# Mutating a nanobody against a reductase C-terminal domain

The target, a reductase C-terminal domain-containing protein from Verrucomicrobiota: MPYFWTEMFDLRLEFVGDFSLRPTRVALQGTYARKKFVARYYQGDRLRALLLSQAAPREVEAAKAELRTALGK

The starting nanobody (VHH): QVQLVESGGGSVQAGGSLRLSCAASGTDLDDSLVGWFRQAPGKEREGVAALFQRFGVFYYADSVKGRFTVSLDNAKNTVYLQMNSLKPEDTALYYCAAKKIGGRSASRLSGSYYWGQGTQVTVSA

Structure prediction before any mutation:
């Protein structure tokens, strides 16, 4: 399962899943104003990627597990 | 080769507006994390605004929220920074930068930021 991270200004961003796709729907949990958020990216109804900002390690592991379940792994 | 070329800097009175442009070649900005940074004399470089257009991410430093807007024109492969209500403290050398976000398997991001040469913005009282 693809995973990488980067820093953008003062944010640590965690990328889980396939960021080579063009999503058809985005679901945002949190707000950019608080800097802490989780964005879920779908193709149709299928979860394909998550972007987490300022996430704890256990939140990143939970995101990986969520994606594995969605992909049937 | 990736190249980023900024333009649109200049001098303006406080309260005025400027629009910076950053034209890219050698990469598509649509799938890149694109940002505007600035550095005033004697200060550290700071992030101003960023976007990751394909994935709907927009970010602004607190000092510019409500005054600056970042946007991308995919057809021109050009990112803009619209700067309104300019203040003397906005005086700086402004850079655009891009980092390709991608790959199906990577333990870390696969590249460094590509940087433009900068464009000077001077705001007089």
């Amino acid at each position: 399962m693809p995973y990488f991270w980067t820093e953008m200004f003062d944010l640590r961003l965690e990328f889980v899943g396939d960021f080579s796709l063009r999503p058809t729907r985005v679901a945002l949990q949190g707000t950019y104003a608080r800097k802490k958020f989780v964005a879920r990216y779908y193709q149709g109804d299928r979860l394909r990627a998550l972007l987490l900002s300022q996430a704890a390690p256990r939140e990143v592991e939970a995101a990986k597990a969520e994606l594995r379940t969605a992909l049937g792994k | 080769q990736v190249q980023l070329v900024e333009s649109g800097g200049g001098s303006v009175q406080a309260g005025g507006s400027l629009r910076l442009s950053c034209a890219a070649s050698g990469t598509d900005l649509d799938d890149s994390l694109v940002g505007w940074f600035r550095q005033a004399p004697g200060k550290e470089r700071e992030g101003v605004a960023a976007l990751f257009q394909r994935f709907g991410v927009f970010y602004y430093a607190d000092s510019v929220k409500g005054r600056f807007t970042v946007s991308l024109d995919n057809a021109k492969n050009t990112v803009y920074l619209q700067m309104n209500s300019l203040k003397p403290e906005d005086t700086a050398l402004y850079y655009c930068a891009a980092k390709k976000i991608g790959g199906r398997s990577a333990s870390r991001l696969s590249g460094s930021y590509y940087w433009g040469q900068g464009t000077q913005v001077t705001v007089s009282a």

Residues are numbered sequentially along each chain, not by an antibody scheme. The site was largely hydrophobic, built from target strands carrying F4, M8, L11, F15 and Y41, with loop residues F9, F19 and R22 and helical Y32 around them. The nanobody approached mainly through CDR2, with help from CDR1, CDR3 and the framework. All structures and outcomes here are computed predictions, untested by experiment.

Each mutant was made from the best design so far, the template, and compared with it. Mutations are always in the binder.

## 1. L33->M + G56->K

Versus the template, L33->M + G56->K was predicted to bind about equally well. In CDR1, methionine kept leucine's contact with target M8 and also reached L13. In CDR2, lysine preserved the hydrogen bond to target Y32, which needs only the binder's backbone. Neither was kept.

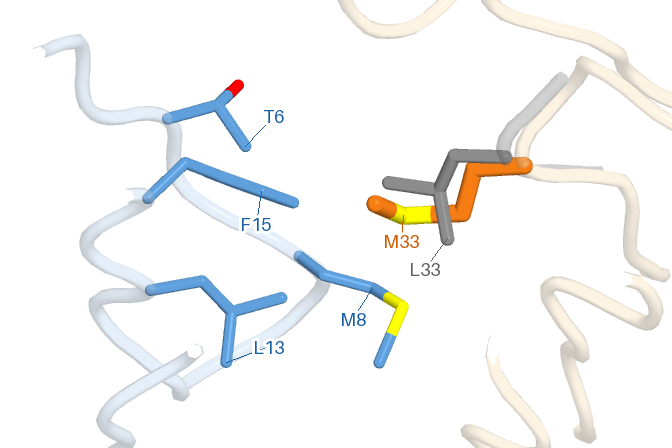
L33->M beside target T6, M8, L13 and F15, with the old side chain gray, the new one orange and target residues blue. Each close-up shows one of several predicted models, with close polar atoms joined by dashes; the text goes by what most predictions agree on, which may be fewer bonds.

## 2. Q53->H + G102->A

With Q53->H + G102->A, modelled binding was stronger, and this mutant became the template. CDR2 position 53 had no lasting target contact before or after, while CDR3 position 102 went from brushing target F4 to brushing F19 and S20. Binder V57 newly met target Y32. These small changes do not show which mutation helped.

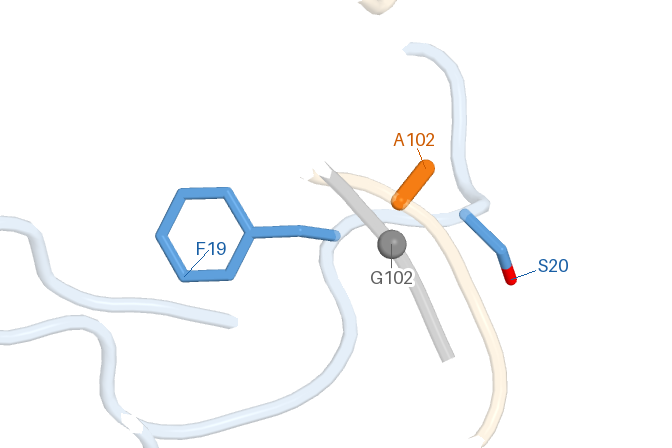
G102->A with target F19 and S20.

## 3. D30->Y + S105->G

Predicted affinity was lower for D30->Y + S105->G. In CDR1, tyrosine gave up aspartate's salt bridge to target R22 and found no replacement, and binder R54 also left R22. CDR3 position 105 stayed clear of the target. The lost charge pair is the likelier cause, though it was not tested alone.

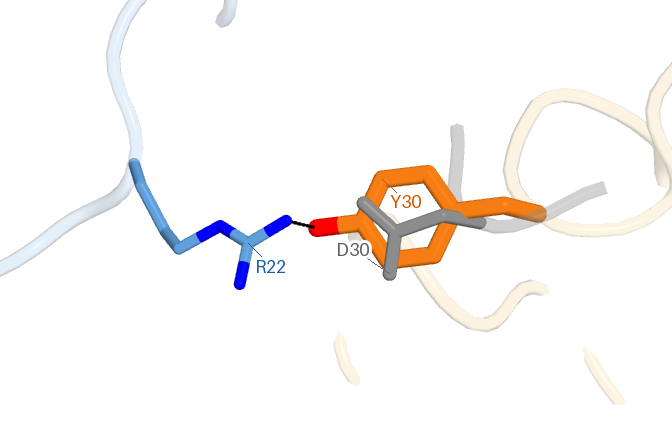
D30->Y with target R22.

## 4. V57->F

According to the model, V57->F increased binding, and it was carried forward. Valine at this CDR2 position had reached only target Y32, whereas phenylalanine lay among target L11, L13, Y32, F37 and L51. Binder F58 also gained target Y32, and binder I101 gained F19. The ring apparently filled a hydrophobic pocket too deep for valine.

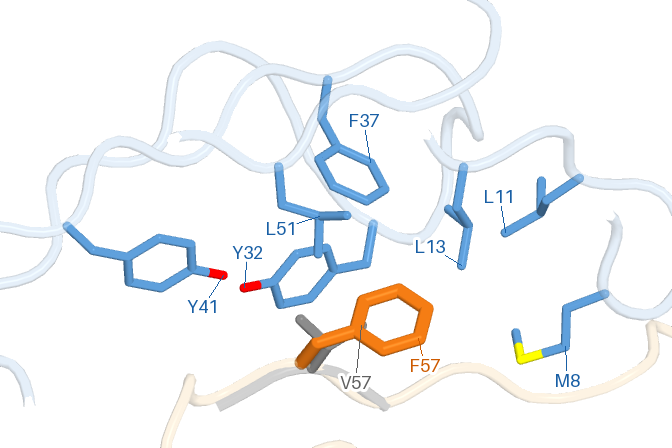
V57->F among target M8, L11, L13, Y32, F37, Y41 and L51.

## 5. A102->S

A102->S appeared to have little effect on predicted binding. Both side chains only grazed target F4, and the added hydroxyl found no partner there. Alanine stayed.

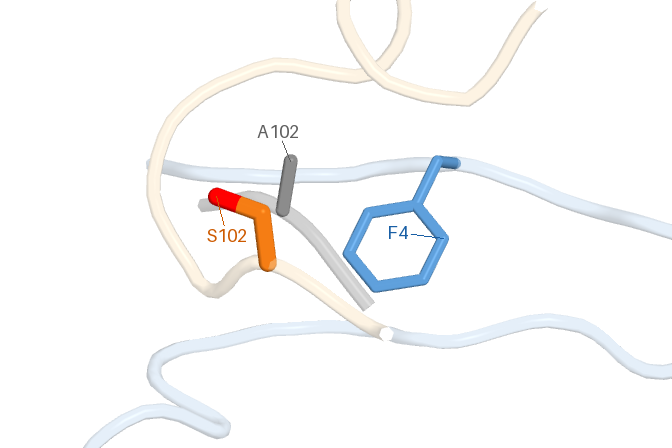
A102->S with target F4.

## 6. I101->M

I101->M left the nanobody a weaker binder in the prediction. Isoleucine in CDR3 had rested against target F15 and F19. Methionine kept F15 but traded F19 for F4, and binder L109 lost target T6. A stiffer, branched side chain may suit this aromatic patch better.

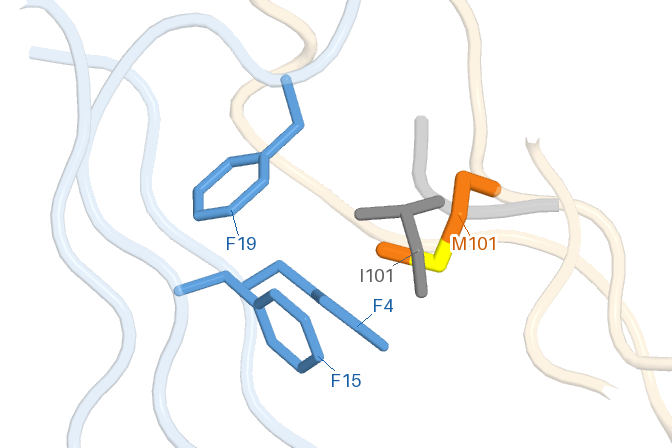
I101->M with target F4, F15 and F19.

## 7. L33->Y

Against the template, L33->Y was predicted to bind far worse. Tyrosine still touched target M8, but binder F55 lost its backbone hydrogen bond to target Y41, and binder F58 and I101 left target Y32 and F19, respectively. A new salt bridge from binder D62 to target K35 did not compensate. Since methionine had been tolerated, the rigid ring probably displaced the neighbouring loops.

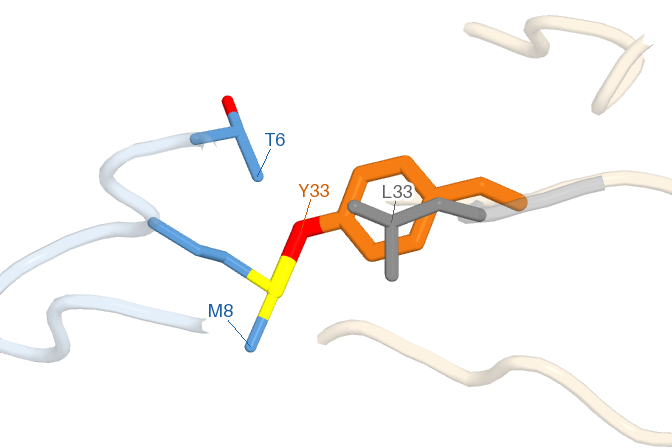
L33->Y with target T6 and M8.

## 8. S107->Y

In the S107->Y mutant, computed binding was weaker. The CDR3 serine had sat lightly by target Y3 and F4; tyrosine leaned on target P2 instead, and binder L109 lost target T6. The larger residue may have kept the loop from settling along the target strand.

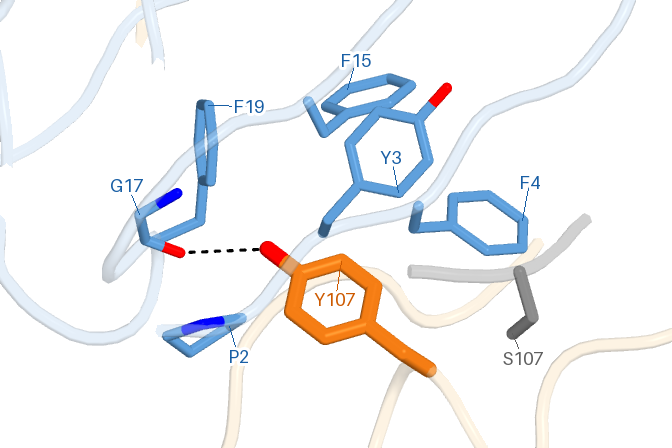
S107->Y with target P2, Y3, F4, F15, G17 and F19, the old binder superimposed on the new pose.

## 9. A106->G

Predicted affinity was higher for A106->G, which became the template. Alanine had only skimmed target Y3. Glycine made a backbone-to-backbone hydrogen bond with it, and binder S105 also bonded to the Y3 backbone. Removing the methyl group probably gave CDR3 the room or flexibility to pair with the strand.

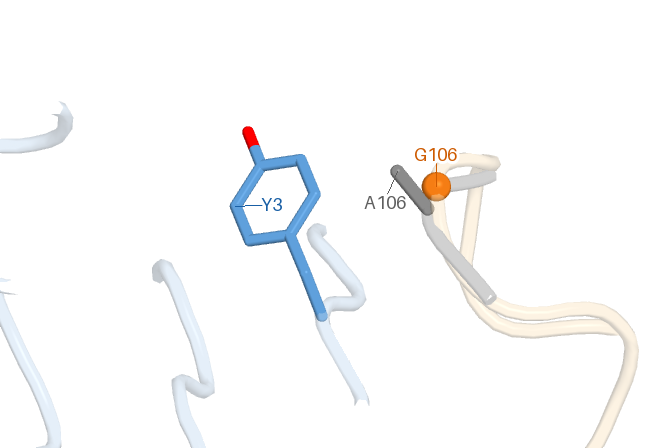
A106->G with target Y3.

## 10. G56->E + S105->D

According to the model, G56->E + S105->D decreased binding. Glutamate kept the backbone hydrogen bond to target Y32 and reached V26. Aspartate lost serine's hydrogen bond to the target Y3 backbone, merely skirting M1 and Y3. Binder F57 and Y113 also left target L11 and M8, respectively. Because position 56 had accepted lysine, the lost serine is suspect, but glutamate cannot be cleared.

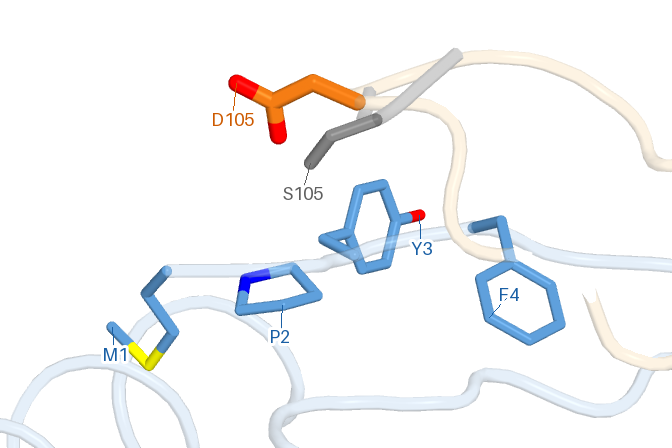
S105->D with target M1, P2, Y3 and F4.

## 11. S110->K

S110->K appeared to leave predicted binding essentially unchanged. Neither residue at this CDR3 position held a contact with the target, so the new charge had no partner. Serine was retained.

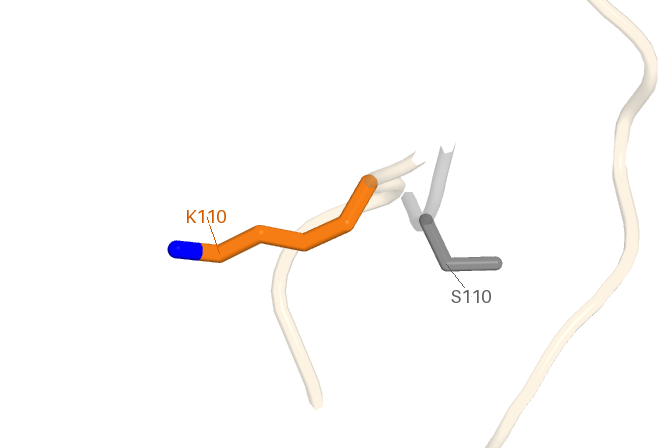
S110->K, with no target residue near enough to draw.

## 12. F52->R

F52->R made the nanobody a much weaker binder in the model. The CDR2 phenylalanine had nestled against target F15 and F19; arginine offered only a hydrogen bond to the F19 backbone. Binder G56 and F58 lost target Y32, and binder F57 shifted from target L11 to M8. A charge in this aromatic cluster probably unsettled the whole loop.

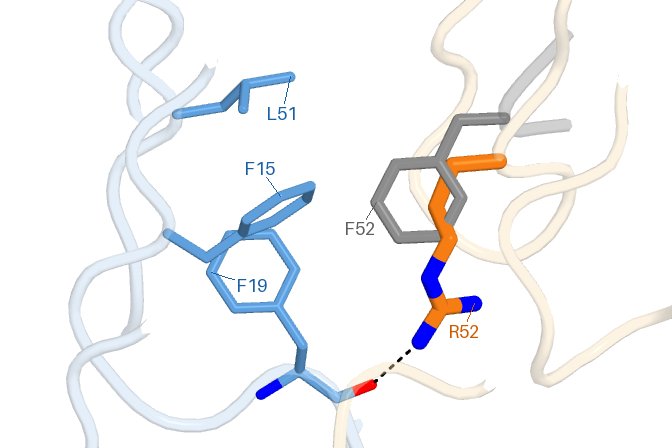
F52->R with target F15, F19 and L51.

## 13. F55->V

Compared with the template, F55->V was expected to bind worse. Valine in CDR2 still touched target P23 and Y41, but lost F19 and the backbone hydrogen bond to Y41. Binder G56 lost its bond to target Y32, and binder F57 left target L11 and L13. The ring seems to have anchored the loop in a way valine could not.

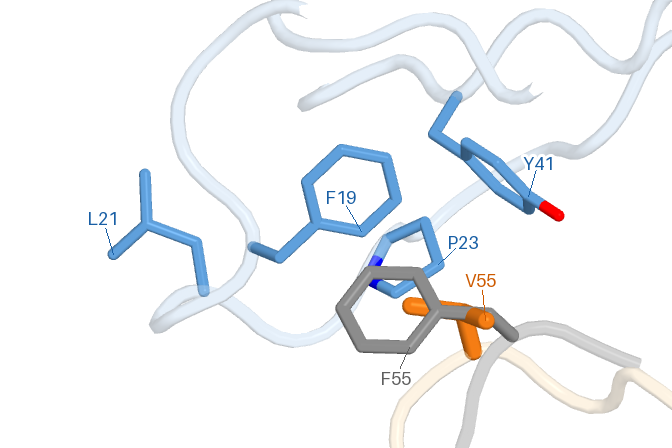
F55->V with target F19, L21, P23 and Y41.

## 14. R108->N

In the R108->N mutant, predicted binding was stronger, and it became the template. Asparagine in CDR3 stayed against target W5 but gave up arginine's salt bridge to E7. Binder S110 now hydrogen-bonded to target T6 and the E7 backbone, while binder L109 and Y113 left T6 and M8. The shorter side chain may have allowed closer pairing with the strand, outweighing these losses.

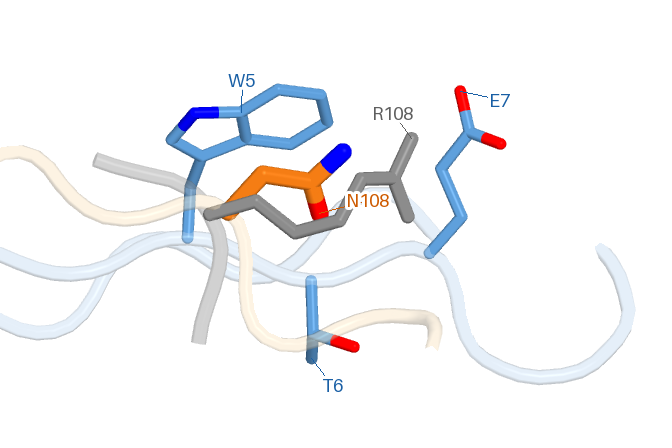
R108->N with target W5, T6 and E7.

## 15. N108->L

Computed affinity was far lower for N108->L. Leucine moved from target W5 to F4, binder S105 lost its hydrogen bonds to the target M1 and Y3 backbone, and binder R54 left target P23. Arginine and asparagine, both polar, had stayed on W5; leucine's preference for a different hydrophobic neighbour may have pulled CDR3 out of line.

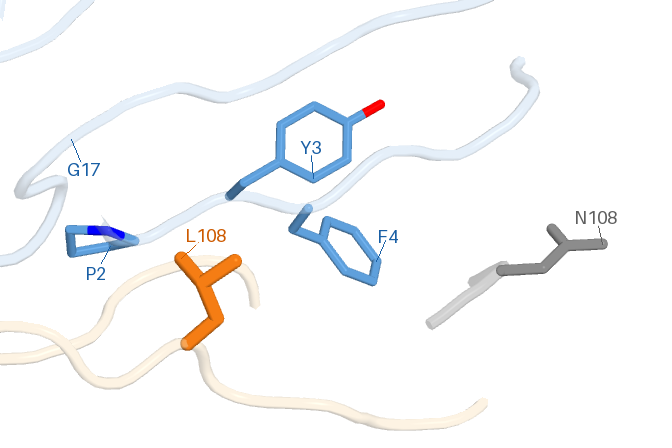
N108->L with target P2, Y3, F4 and G17, the old binder superimposed on the new pose.

## 16. A50->Y + S105->M

According to the model, A50->Y + S105->M sharply decreased binding. Alanine in CDR2 had fitted against target M8 and F9. Tyrosine touched M8 and L11 and bonded to the M8 backbone, but both it and binder Y59 lost F9. Methionine replaced serine's hydrogen bonds to target M1 and Y3 with nonpolar contact at M1 and P2. Crowding, lost bonds or both could be responsible.

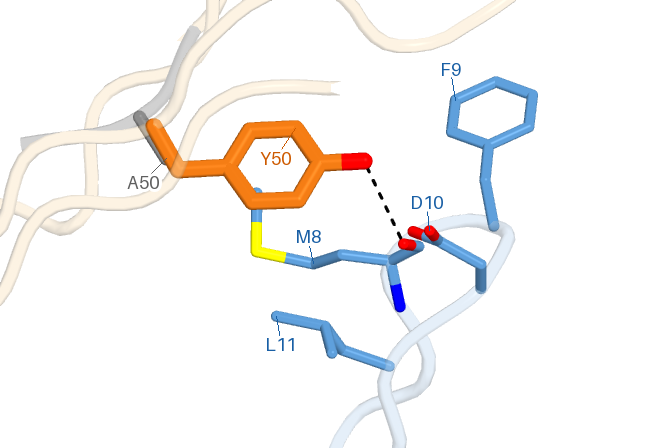
A50->Y with target M8, F9, D10 and L11.

## 17. Y59->F

Y59->F appeared to make little difference to predicted binding. The CDR2 ring still lay against target F9, L11 and K35, although its hydrogen bond to D10 was gone, as was the backbone bond from binder S110 to target T6. The ring evidently mattered more than the hydroxyl. Tyrosine stayed.

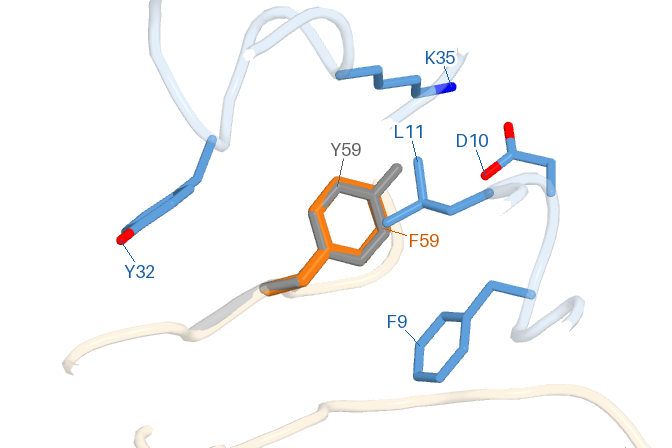
Y59->F with target F9, D10, L11, Y32 and K35.

## What this target wants from a binder

The best design carried Q53->H + V57->F + G102->A + A106->G + R108->N. It was predicted to bind far better than the starting nanobody, with a confidently modelled interface.

Its sequence: QVQLVESGGGSVQAGGSLRLSCAASGTDLDDSLVGWFRQAPGKEREGVAALFHRFGFFYYADSVKGRFTVSLDNAKNTVYLQMNSLKPEDTALYYCAAKKIAGRSGSNLSGSYYWGQGTQVTVSA

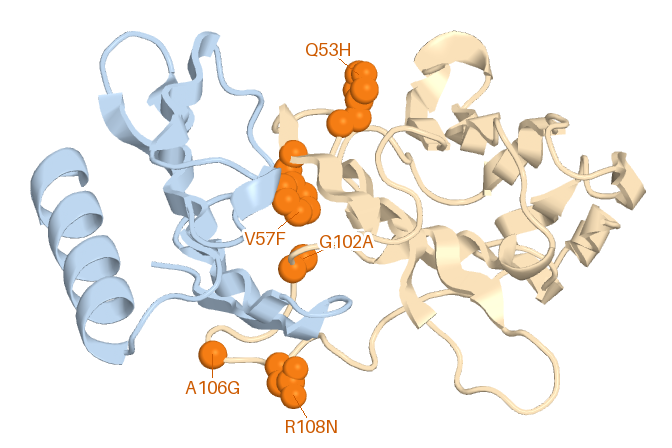
The final complex, with the target pale blue, the binder pale orange and side chains that differ from the start as orange spheres.

The predictions favor an aromatic CDR2: binder F52 against target F15 and F19, F55 against F19, P23 and Y41, F57 in the pocket of L13, Y32, F37 and L51, and tyrosine or phenylalanine at 59 over F9 and L11. Branched, hydrophobic binder I101 completes the aromatic patch, and an aliphatic residue at 33 suits target M8.

In CDR3, they favor small or polar residues that let binder positions 105 to 110 hydrogen-bond along the target's N-terminal stretch from M1 to E7, especially glycine at 106, serine at 107 and asparagine at 108. Binder D30, A50 and S105 look worth keeping, though they were changed only in double mutants.

They argue against arginine at binder position 52, a small side chain at 55, methionine at 101, tyrosine at 33 or 107, and leucine at 108. Several of these made new contacts of their own, yet the model ranked them lower, apparently because they disturbed the fit of the surrounding loops.